Biochemist: The target is a (S)-ureidoglycine aminohydrolase cupin domain-containing protein from Candidatus Methylacidithermus pantelleriae: MYLRPREREKALKREVHLGFFFPPKEKSRYGIPMSKGVAMKIQVQSHPPKEKLEALQVDQWPIWTKEPSRFPWHYDSSETCYILEGEALVTPLGANESVRIREGDLVHFPAGLSCHWEVVRPIRKRYRLGASPAQEP

The starting nanobody, numbered sequentially, is: QVQLVESGGGLVQAGGSLRLSCAASGSISSFAIAGWYRQAPGKQRELVAAITRGGSINYADSVKGRFTLSRDNAKNTVYLQMNSLKPEDTAVYYCNVASRQQYWGQGTQVTVSS

A model of the two together, with the target as the first chain:
Amino acid sequence: MYLRPREREKALKREVHLGFFFPPKEKSRYGIPMSKGVAMKIQVQSHPPKEKLEALQVDQWPIWTKEPSRFPWHYDSSETCYILEGEALVTPLGANESVRIREGDLVHFPAGLSCHWEVVRPIRKRYRLGASPAQEP
Amino acid sequence: QVQLVESGGGLVQAGGSLRLSCAASGSISSFAIAGWYRQAPGKQRELVAAITRGGSINYADSVKGRFTLSRDNAKNTVYLQMNSLKPEDTAVYYCNVASRQQYWGQGTQVTVSS
Repeated sequence: MYLRPREREKALKREVHLGFFFPPKEKSRYGIPMSKGVAMKIQVQSHPPKEKLEALQVDQWPIWTKEPSRFPWHYDSSETCYILEGEALVTPLGANESVRIREGDLVHFPAGLSCHWEVVRPIRKRYRLGASPAQEP
Repeated sequence: QVQLVESGGGLVQAGGSLRLSCAASGSISSFAIAGWYRQAPGKQRELVAAITRGGSINYADSVKGRFTLSRDNAKNTVYLQMNSLKPEDTAVYYCNVASRQQYWGQGTQVTVSS
């Protein structure tokens, strides 16, 4: 239940086809082991084709901005975002490695993820909240 | 709306101990994450320790083995036991809870003299 449009306020539209745009061999995998169903890892696609961004209607997604800072975050629902500016390191709690995200990245945060954010350079991103993972094809 | 009140800060000699407490005005078990951050003068705020609802705990490398985070859901309180304190631990310590929103306490000063 969200109170106000803020740093993380999200539209509730989502694309159910998220699994296709991330390669499976990313070194920085965080989250629940795959043997327990849906992967609980942050997925990053750098510089997706412009046609993909248009099909997702990224230009209609709300904007979130954040100055350099460090804070915890939890994803009750999934979030897909496209990084317009800046750079951050996102570390799943319980994991040893961070995932770097930066300008030009299309990023998926799975539902249930708890993490630590470090904004290294001021972030501006377009974002959309997703449906429950159980609704994914 | 959740209010967080920190206590237990103060001045202590190097090698000493302090126990920080953070009392929440609402149910602390309803948040996915609870923990402590700190900010020294002229530096960015940094994670000290955080615990998830499921019990996973992260510590900053600089405090591992010296600090212990715990949570008492019945008292809506998060604790940070700080042992073997060093001058480098001098900072304002902030309690935090988070889910889709995050809430911060006003901070408590910890000063470690050499």

Structural biologist: Every structure and outcome here is a computed prediction, not a measurement.

Biochemist: What does A32N do in the binder's CDR1?

Structural biologist: Ala32 rests against the target's His74. The mutant underperforms in silico and cannot be placed reliably. A larger, polar side chain may fit poorly beside that ring.

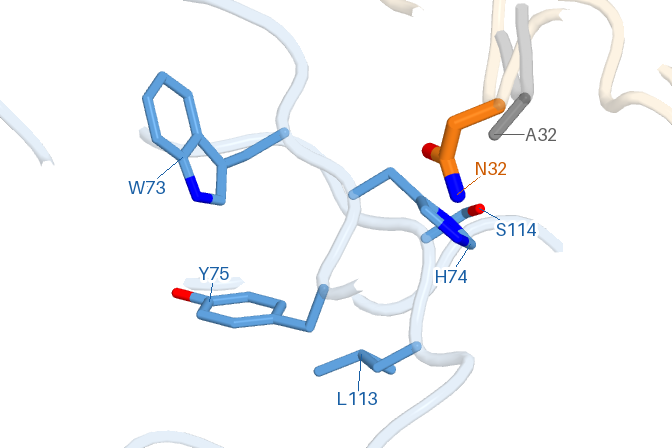
A32N on the earlier pose near target Trp73 and His74, with the old side chain gray, the new one orange and target residues blue. In every panel, a dashed line is a polar contact in that particular model; only those that persist from model to model count as bonds in the text.

Biochemist: What about A50Y with R100L?

Structural biologist: Ala50 in CDR2 grazes the target's Leu93. Arg100 in CDR3 forms a salt bridge with target Asp76, though it also lies near the like-charged Arg8. The calculation strongly disfavors the pair and finds no dependable pose. Crowding by tyrosine or loss of the bridge could be responsible.

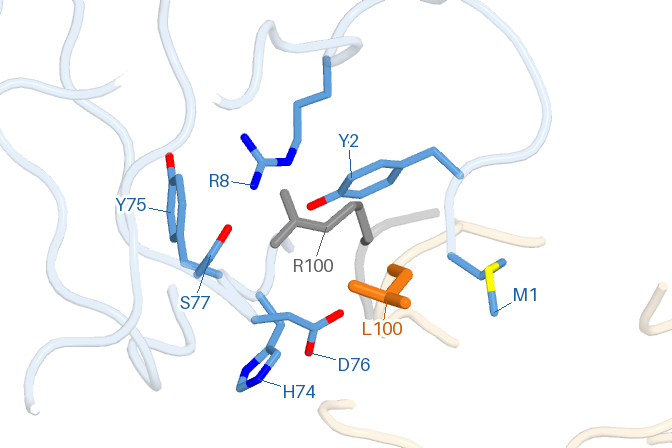
R100L on the earlier pose, near target Arg8 and Asp76.

Biochemist: And S56R in CDR2?

Structural biologist: Ser56 has no lasting contact with the target. The mutant performs about the same, so I keep the starting sequence as the working design. The binder shifts and arginine reaches target Gly94, apparently to little benefit.

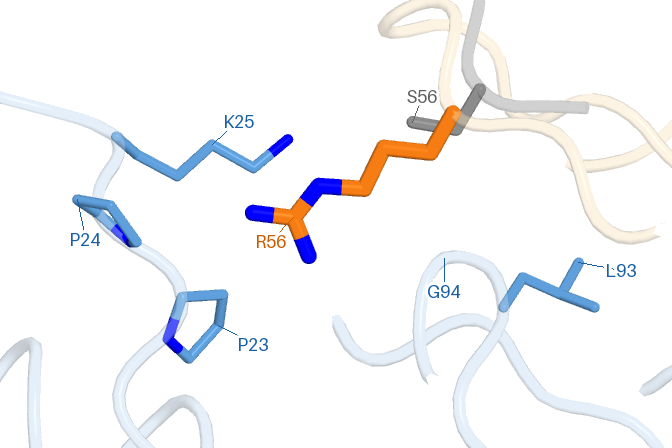
S56R near target Leu93 and Gly94.

Biochemist: How do N58Q and R100I fare together?

Structural biologist: Asn58 in CDR2 lies against target Leu93 and hydrogen-bonds to the Gly94 backbone, while Arg100 pairs with target Asp76. This mutant underperforms badly in silico, leaving its placement uncertain. Glutamine may be too long for that hydrogen bond, and isoleucine cannot form a salt bridge, but their effects are inseparable here.

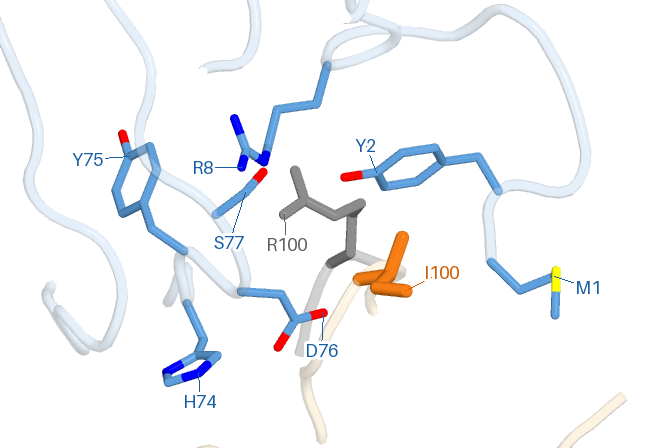
R100I on the earlier pose, near target Arg8 and Asp76.

Biochemist: What happens with Q101R in CDR3?

Structural biologist: Gln101 makes no steady contact with the target. The calculation is essentially indifferent, and the working design stands. Although the binder moves, arginine finds no consistent partner either, which probably explains the tolerance.

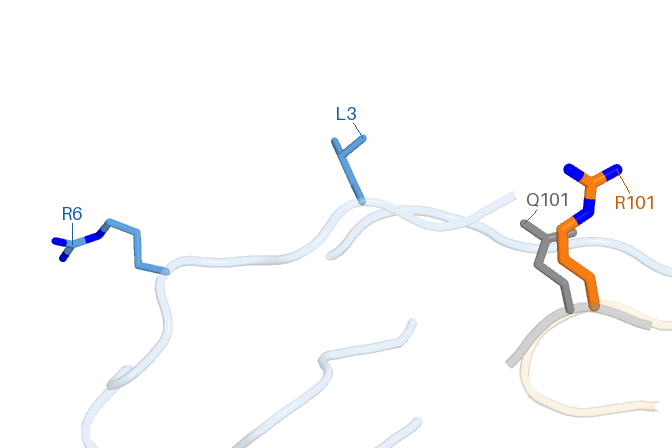
Q101R near target Leu3 and Arg6.

Biochemist: Suppose we combine R100K and Q102R?

Structural biologist: Arg100 bridges to target Asp76, and Gln102, also in CDR3, leans on the target's Phe71 and Trp73. The combination is heavily disfavored, with no trustworthy arrangement of the complex. Lysine keeps the charge, so its different geometry may matter, or arginine may suit the aromatic patch poorly.

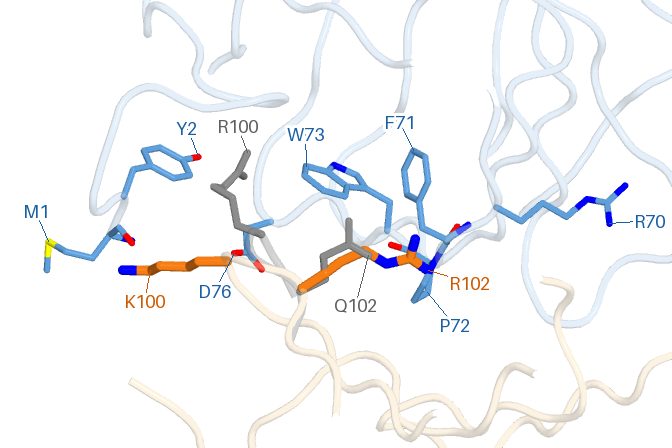
R100K and Q102R on the earlier pose, near target Phe71, Trp73 and Asp76.

Biochemist: What about A32K with N96W?

Structural biologist: Ala32 meets target His74, and Asn96 in CDR3 meets target Pro72. In silico, the mutant underperforms by a wide margin and lacks a credible pose. Both substitutions add bulk against the same target strand, so either could push the surfaces apart.

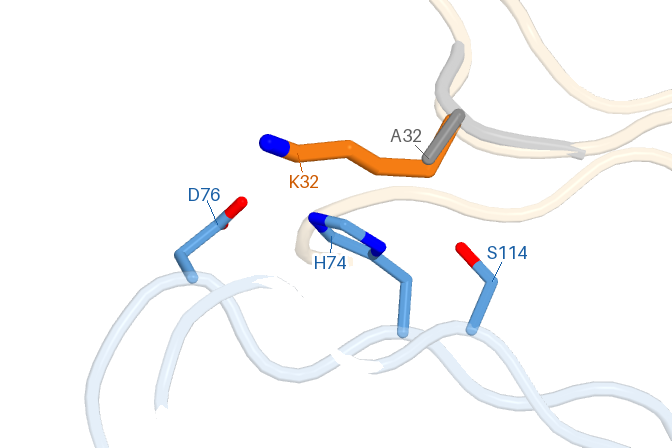
A32K on the earlier pose, near target His74 and Asp76.

Biochemist: And I33L in CDR1?

Structural biologist: Ile33 nestles among the target's Pro72, Trp73, Leu93 and Ser114. Leucine is disfavored by the calculation, and the binder's position becomes doubtful. The two side chains share size and hydrophobicity, so isoleucine's branching near the backbone probably matters to the fit.

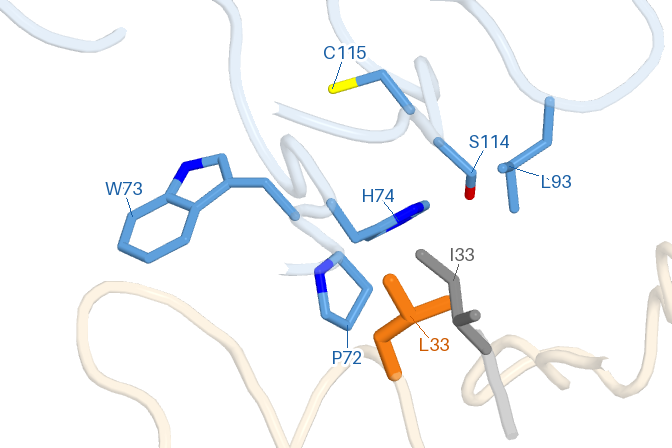
I33L near target Pro72, Trp73, Leu93 and Ser114.

Biochemist: How does A98L with R100L turn out?

Structural biologist: Ala98 in CDR3 touches target Pro72, and Arg100 engages target Asp76. The mutant underperforms severely in silico, without a convincing docking. Leucine might crowd the proline, but the salt bridge is also removed, so neither substitution can be singled out.

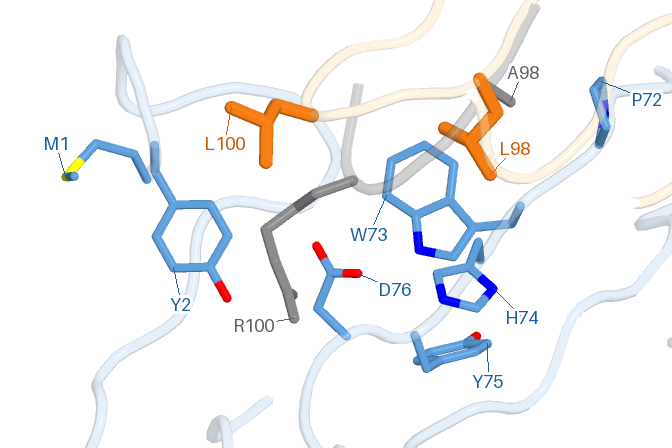
A98L and R100L on the earlier pose, near target Pro72 and Asp76.

Biochemist: What do T52D and S56R do together in CDR2?

Structural biologist: Thr52 contacts target Leu93, while Ser56 has no regular partner. This mutant outperforms the working design in silico and replaces it. The binder repositions, with both Asp52 and Arg56 against Leu93, and its Asn58 gains a hydrogen bond to the target's Pro92 backbone. Meanwhile, binder Ile33 leaves Leu93, and Arg100 loses its salt bridge. S56R alone was neutral, so I infer that Asp52, alone or with Arg56, helps seat CDR2 on this target loop.

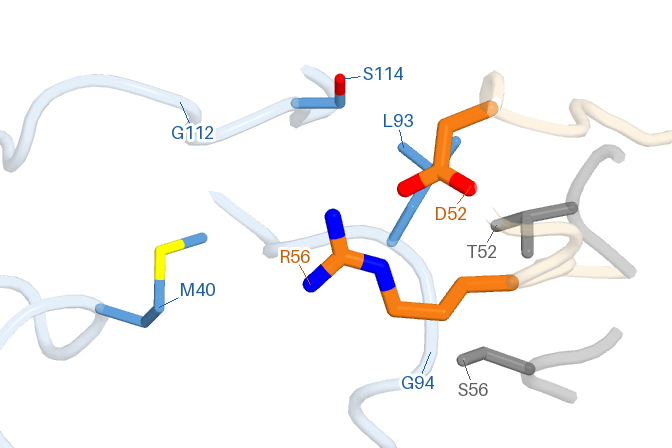
T52D and S56R near target Leu93, Gly94 and Ser114.

Biochemist: On that background, what about N96R?

Structural biologist: Asn96 sits against target Pro72. The calculation disfavors arginine sharply and yields no reliable complex. A long, charged side chain probably lacks room there, which also fits the result for the mutant carrying tryptophan.

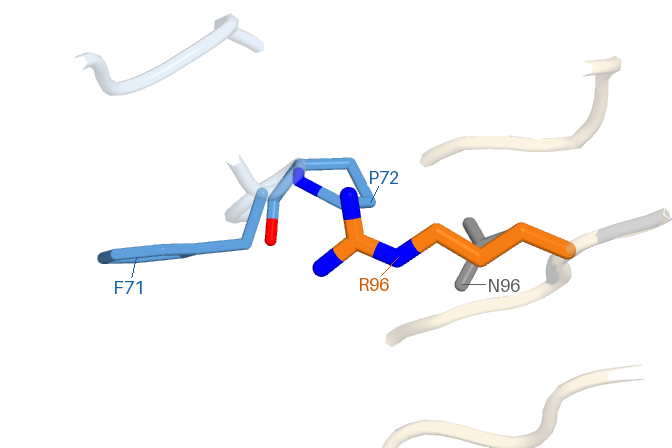
N96R on the earlier pose, near target Phe71 and Pro72.

Biochemist: And A34V with I57T?

Structural biologist: Ala34 in CDR1 has no stable target contact, and Ile57 in CDR2 only brushes target Gly94. The calculation favors the pair, and both join the working design. Val34 still has no steady partner, but Thr57 makes a backbone-to-backbone hydrogen bond with Gly94. That bond could explain the gain, although valine might contribute indirectly by shaping the binder.

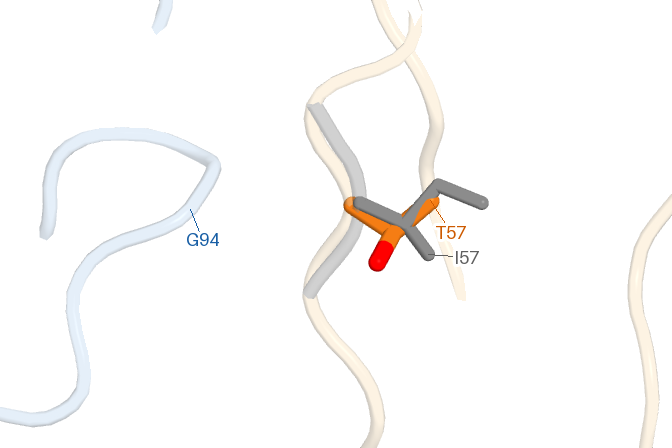
I57T near target Gly94.

Biochemist: What happens with I33D and D52T?

Structural biologist: Ile33 now contacts the target's Pro72, Trp73, His74 and Ser114, and Asp52 contacts its Leu93 and Ser114. The mutant falls far short in silico, with no well-defined pose. Burying a charge against proline and tryptophan is probably costly, though restoring Thr52 may hurt as well.

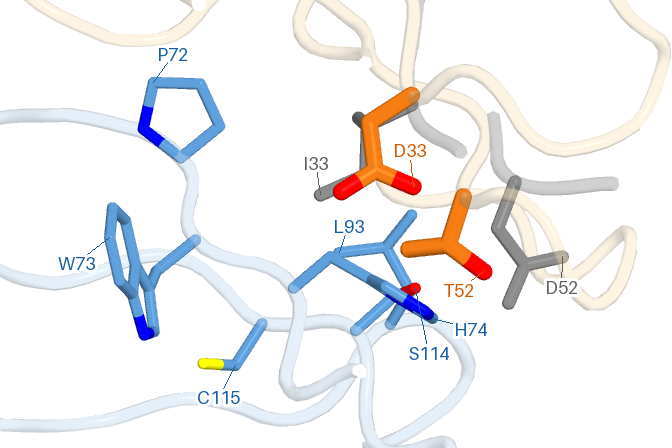
I33D and D52T on the earlier pose, near target Pro72, Trp73, Leu93 and Ser114.

Biochemist: How about A32N and I33L in combination?

Structural biologist: Both original residues touch target His74, and Ile33 extends to Pro72, Trp73 and Ser114. Together the substitutions are strongly disfavored, and the binding mode is unresolved. Each underperformed on the starting sequence, suggesting that CDR1 still needs its close fit.

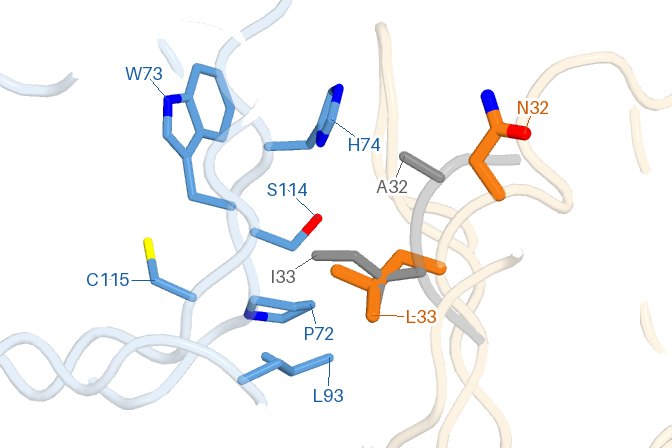
A32N and I33L on the earlier pose, near target Pro72, Trp73 and His74.

Biochemist: What about A50S with T57N?

Structural biologist: Ala50 lightly touches target Leu93, and Thr57 bonds through its backbone to target Gly94. The result is about level in silico, so neither substitution is kept. Ser50 and Asn57 preserve those contacts, plausibly because serine is small and the bond needs only main-chain atoms. Elsewhere, binder Asp52 hydrogen-bonds to target Ser114, Ser99 makes a backbone bond with target His74, and Arg100 touches target Asp76. The contacts don't explain why these additions bring no gain.

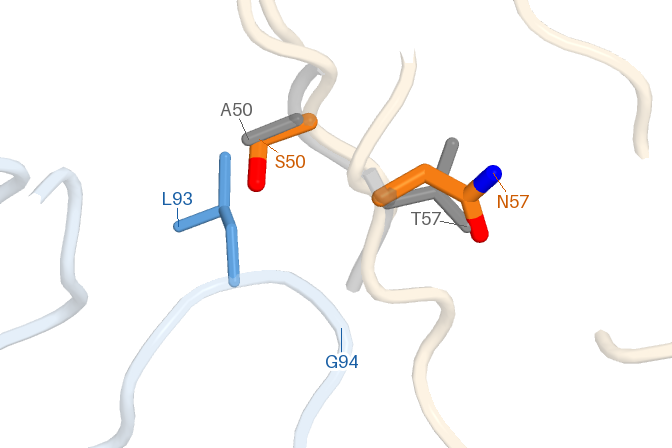
A50S and T57N near target Leu93 and Gly94.

Biochemist: And I33L alone in the current working design?

Structural biologist: Ile33 fits against target Pro72, Trp73, His74 and Ser114. Leucine underperforms greatly in silico, again leaving the pose in doubt. It is disfavored on both backgrounds, which strengthens the inference that this site selects for shape as well as hydrophobicity.

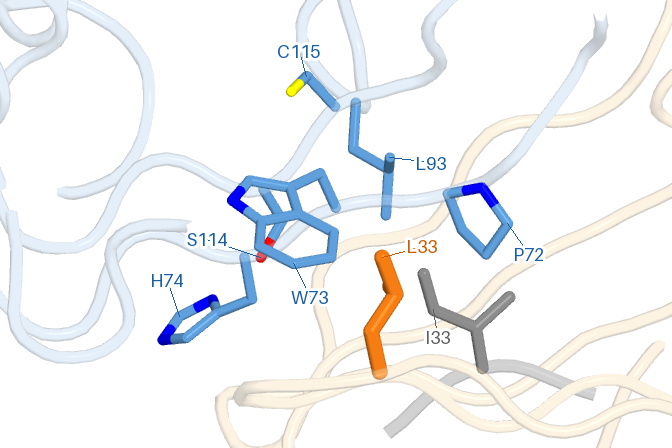
I33L near target Pro72, Trp73, His74 and Ser114.

Biochemist: What does T57Y do?

Structural biologist: Thr57 holds target Gly94 by a backbone hydrogen bond. Tyrosine is favored by the calculation and enters the working design. It retains the bond and reaches the target's Phe22, probably adding aromatic packing that threonine and asparagine cannot offer. The binder also adjusts, bringing its Ile33 and Ala50 against target Leu93 and letting Asp52 hydrogen-bond to target Ser114.

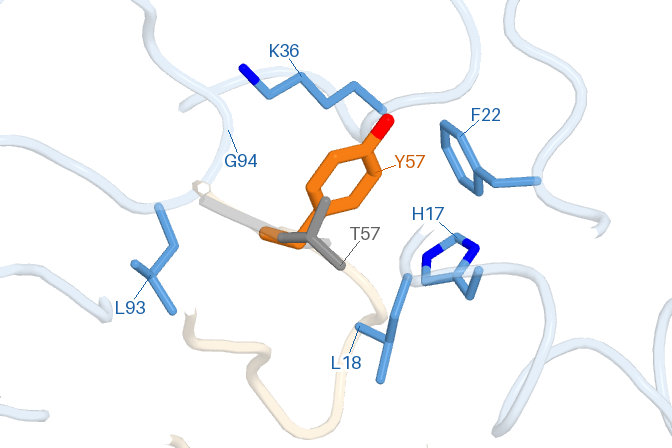
T57Y near target Phe22 and Gly94, with the old binder laid onto the new pose.

Biochemist: Which design comes out best overall?

Structural biologist: That one, carrying A34V, T52D, S56R and I57Y relative to the start. It far outperforms the starting nanobody in silico, though its predicted interface is only moderately confident. Its sequence is: QVQLVESGGGLVQAGGSLRLSCAASGSISSFAIVGWYRQAPGKQRELVAAIDRGGRYNYADSVKGRFTLSRDNAKNTVYLQMNSLKPEDTAVYYCNVASRQQYWGQGTQVTVSS

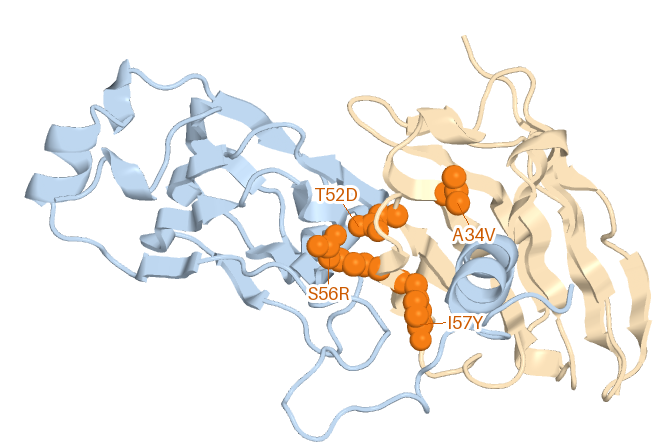
The final complex, with the target pale blue, the binder pale orange and side chains that differ from the start as orange spheres.

Biochemist: So what does this target want from a binder?

Structural biologist: The predictions favor a close fit along the target strand from Arg70 to His74. That means isoleucine at binder position 33, alanine at 32, and compact residues such as Asn96 and Ala98 against target Pro72, with Gln102 beside target Phe71. Binder framework residues Tyr37, Leu47 and Trp104 add packing around the target's Pro72 and His116, though none was varied.

In CDR2, the predictions favor a small residue at 50 and the Asp52 and Arg56 pair around target Leu93, with the aspartate hydrogen-bonding to target Ser114. They also favor Asn58 bonding to the target loop's backbone, and Tyr57 engaging both target Gly94 and Phe22.

Avoid leucine at binder position 33, asparagine at 32 and arginine at 96, each disfavored alone. Charge at 33 and bulk at 32, 50 or 98 look risky, but only from paired substitutions. Keeping Arg100 is prudent, since every mutant replacing it underperformed, yet it was never changed alone, and the best modelled complex does without its salt bridge.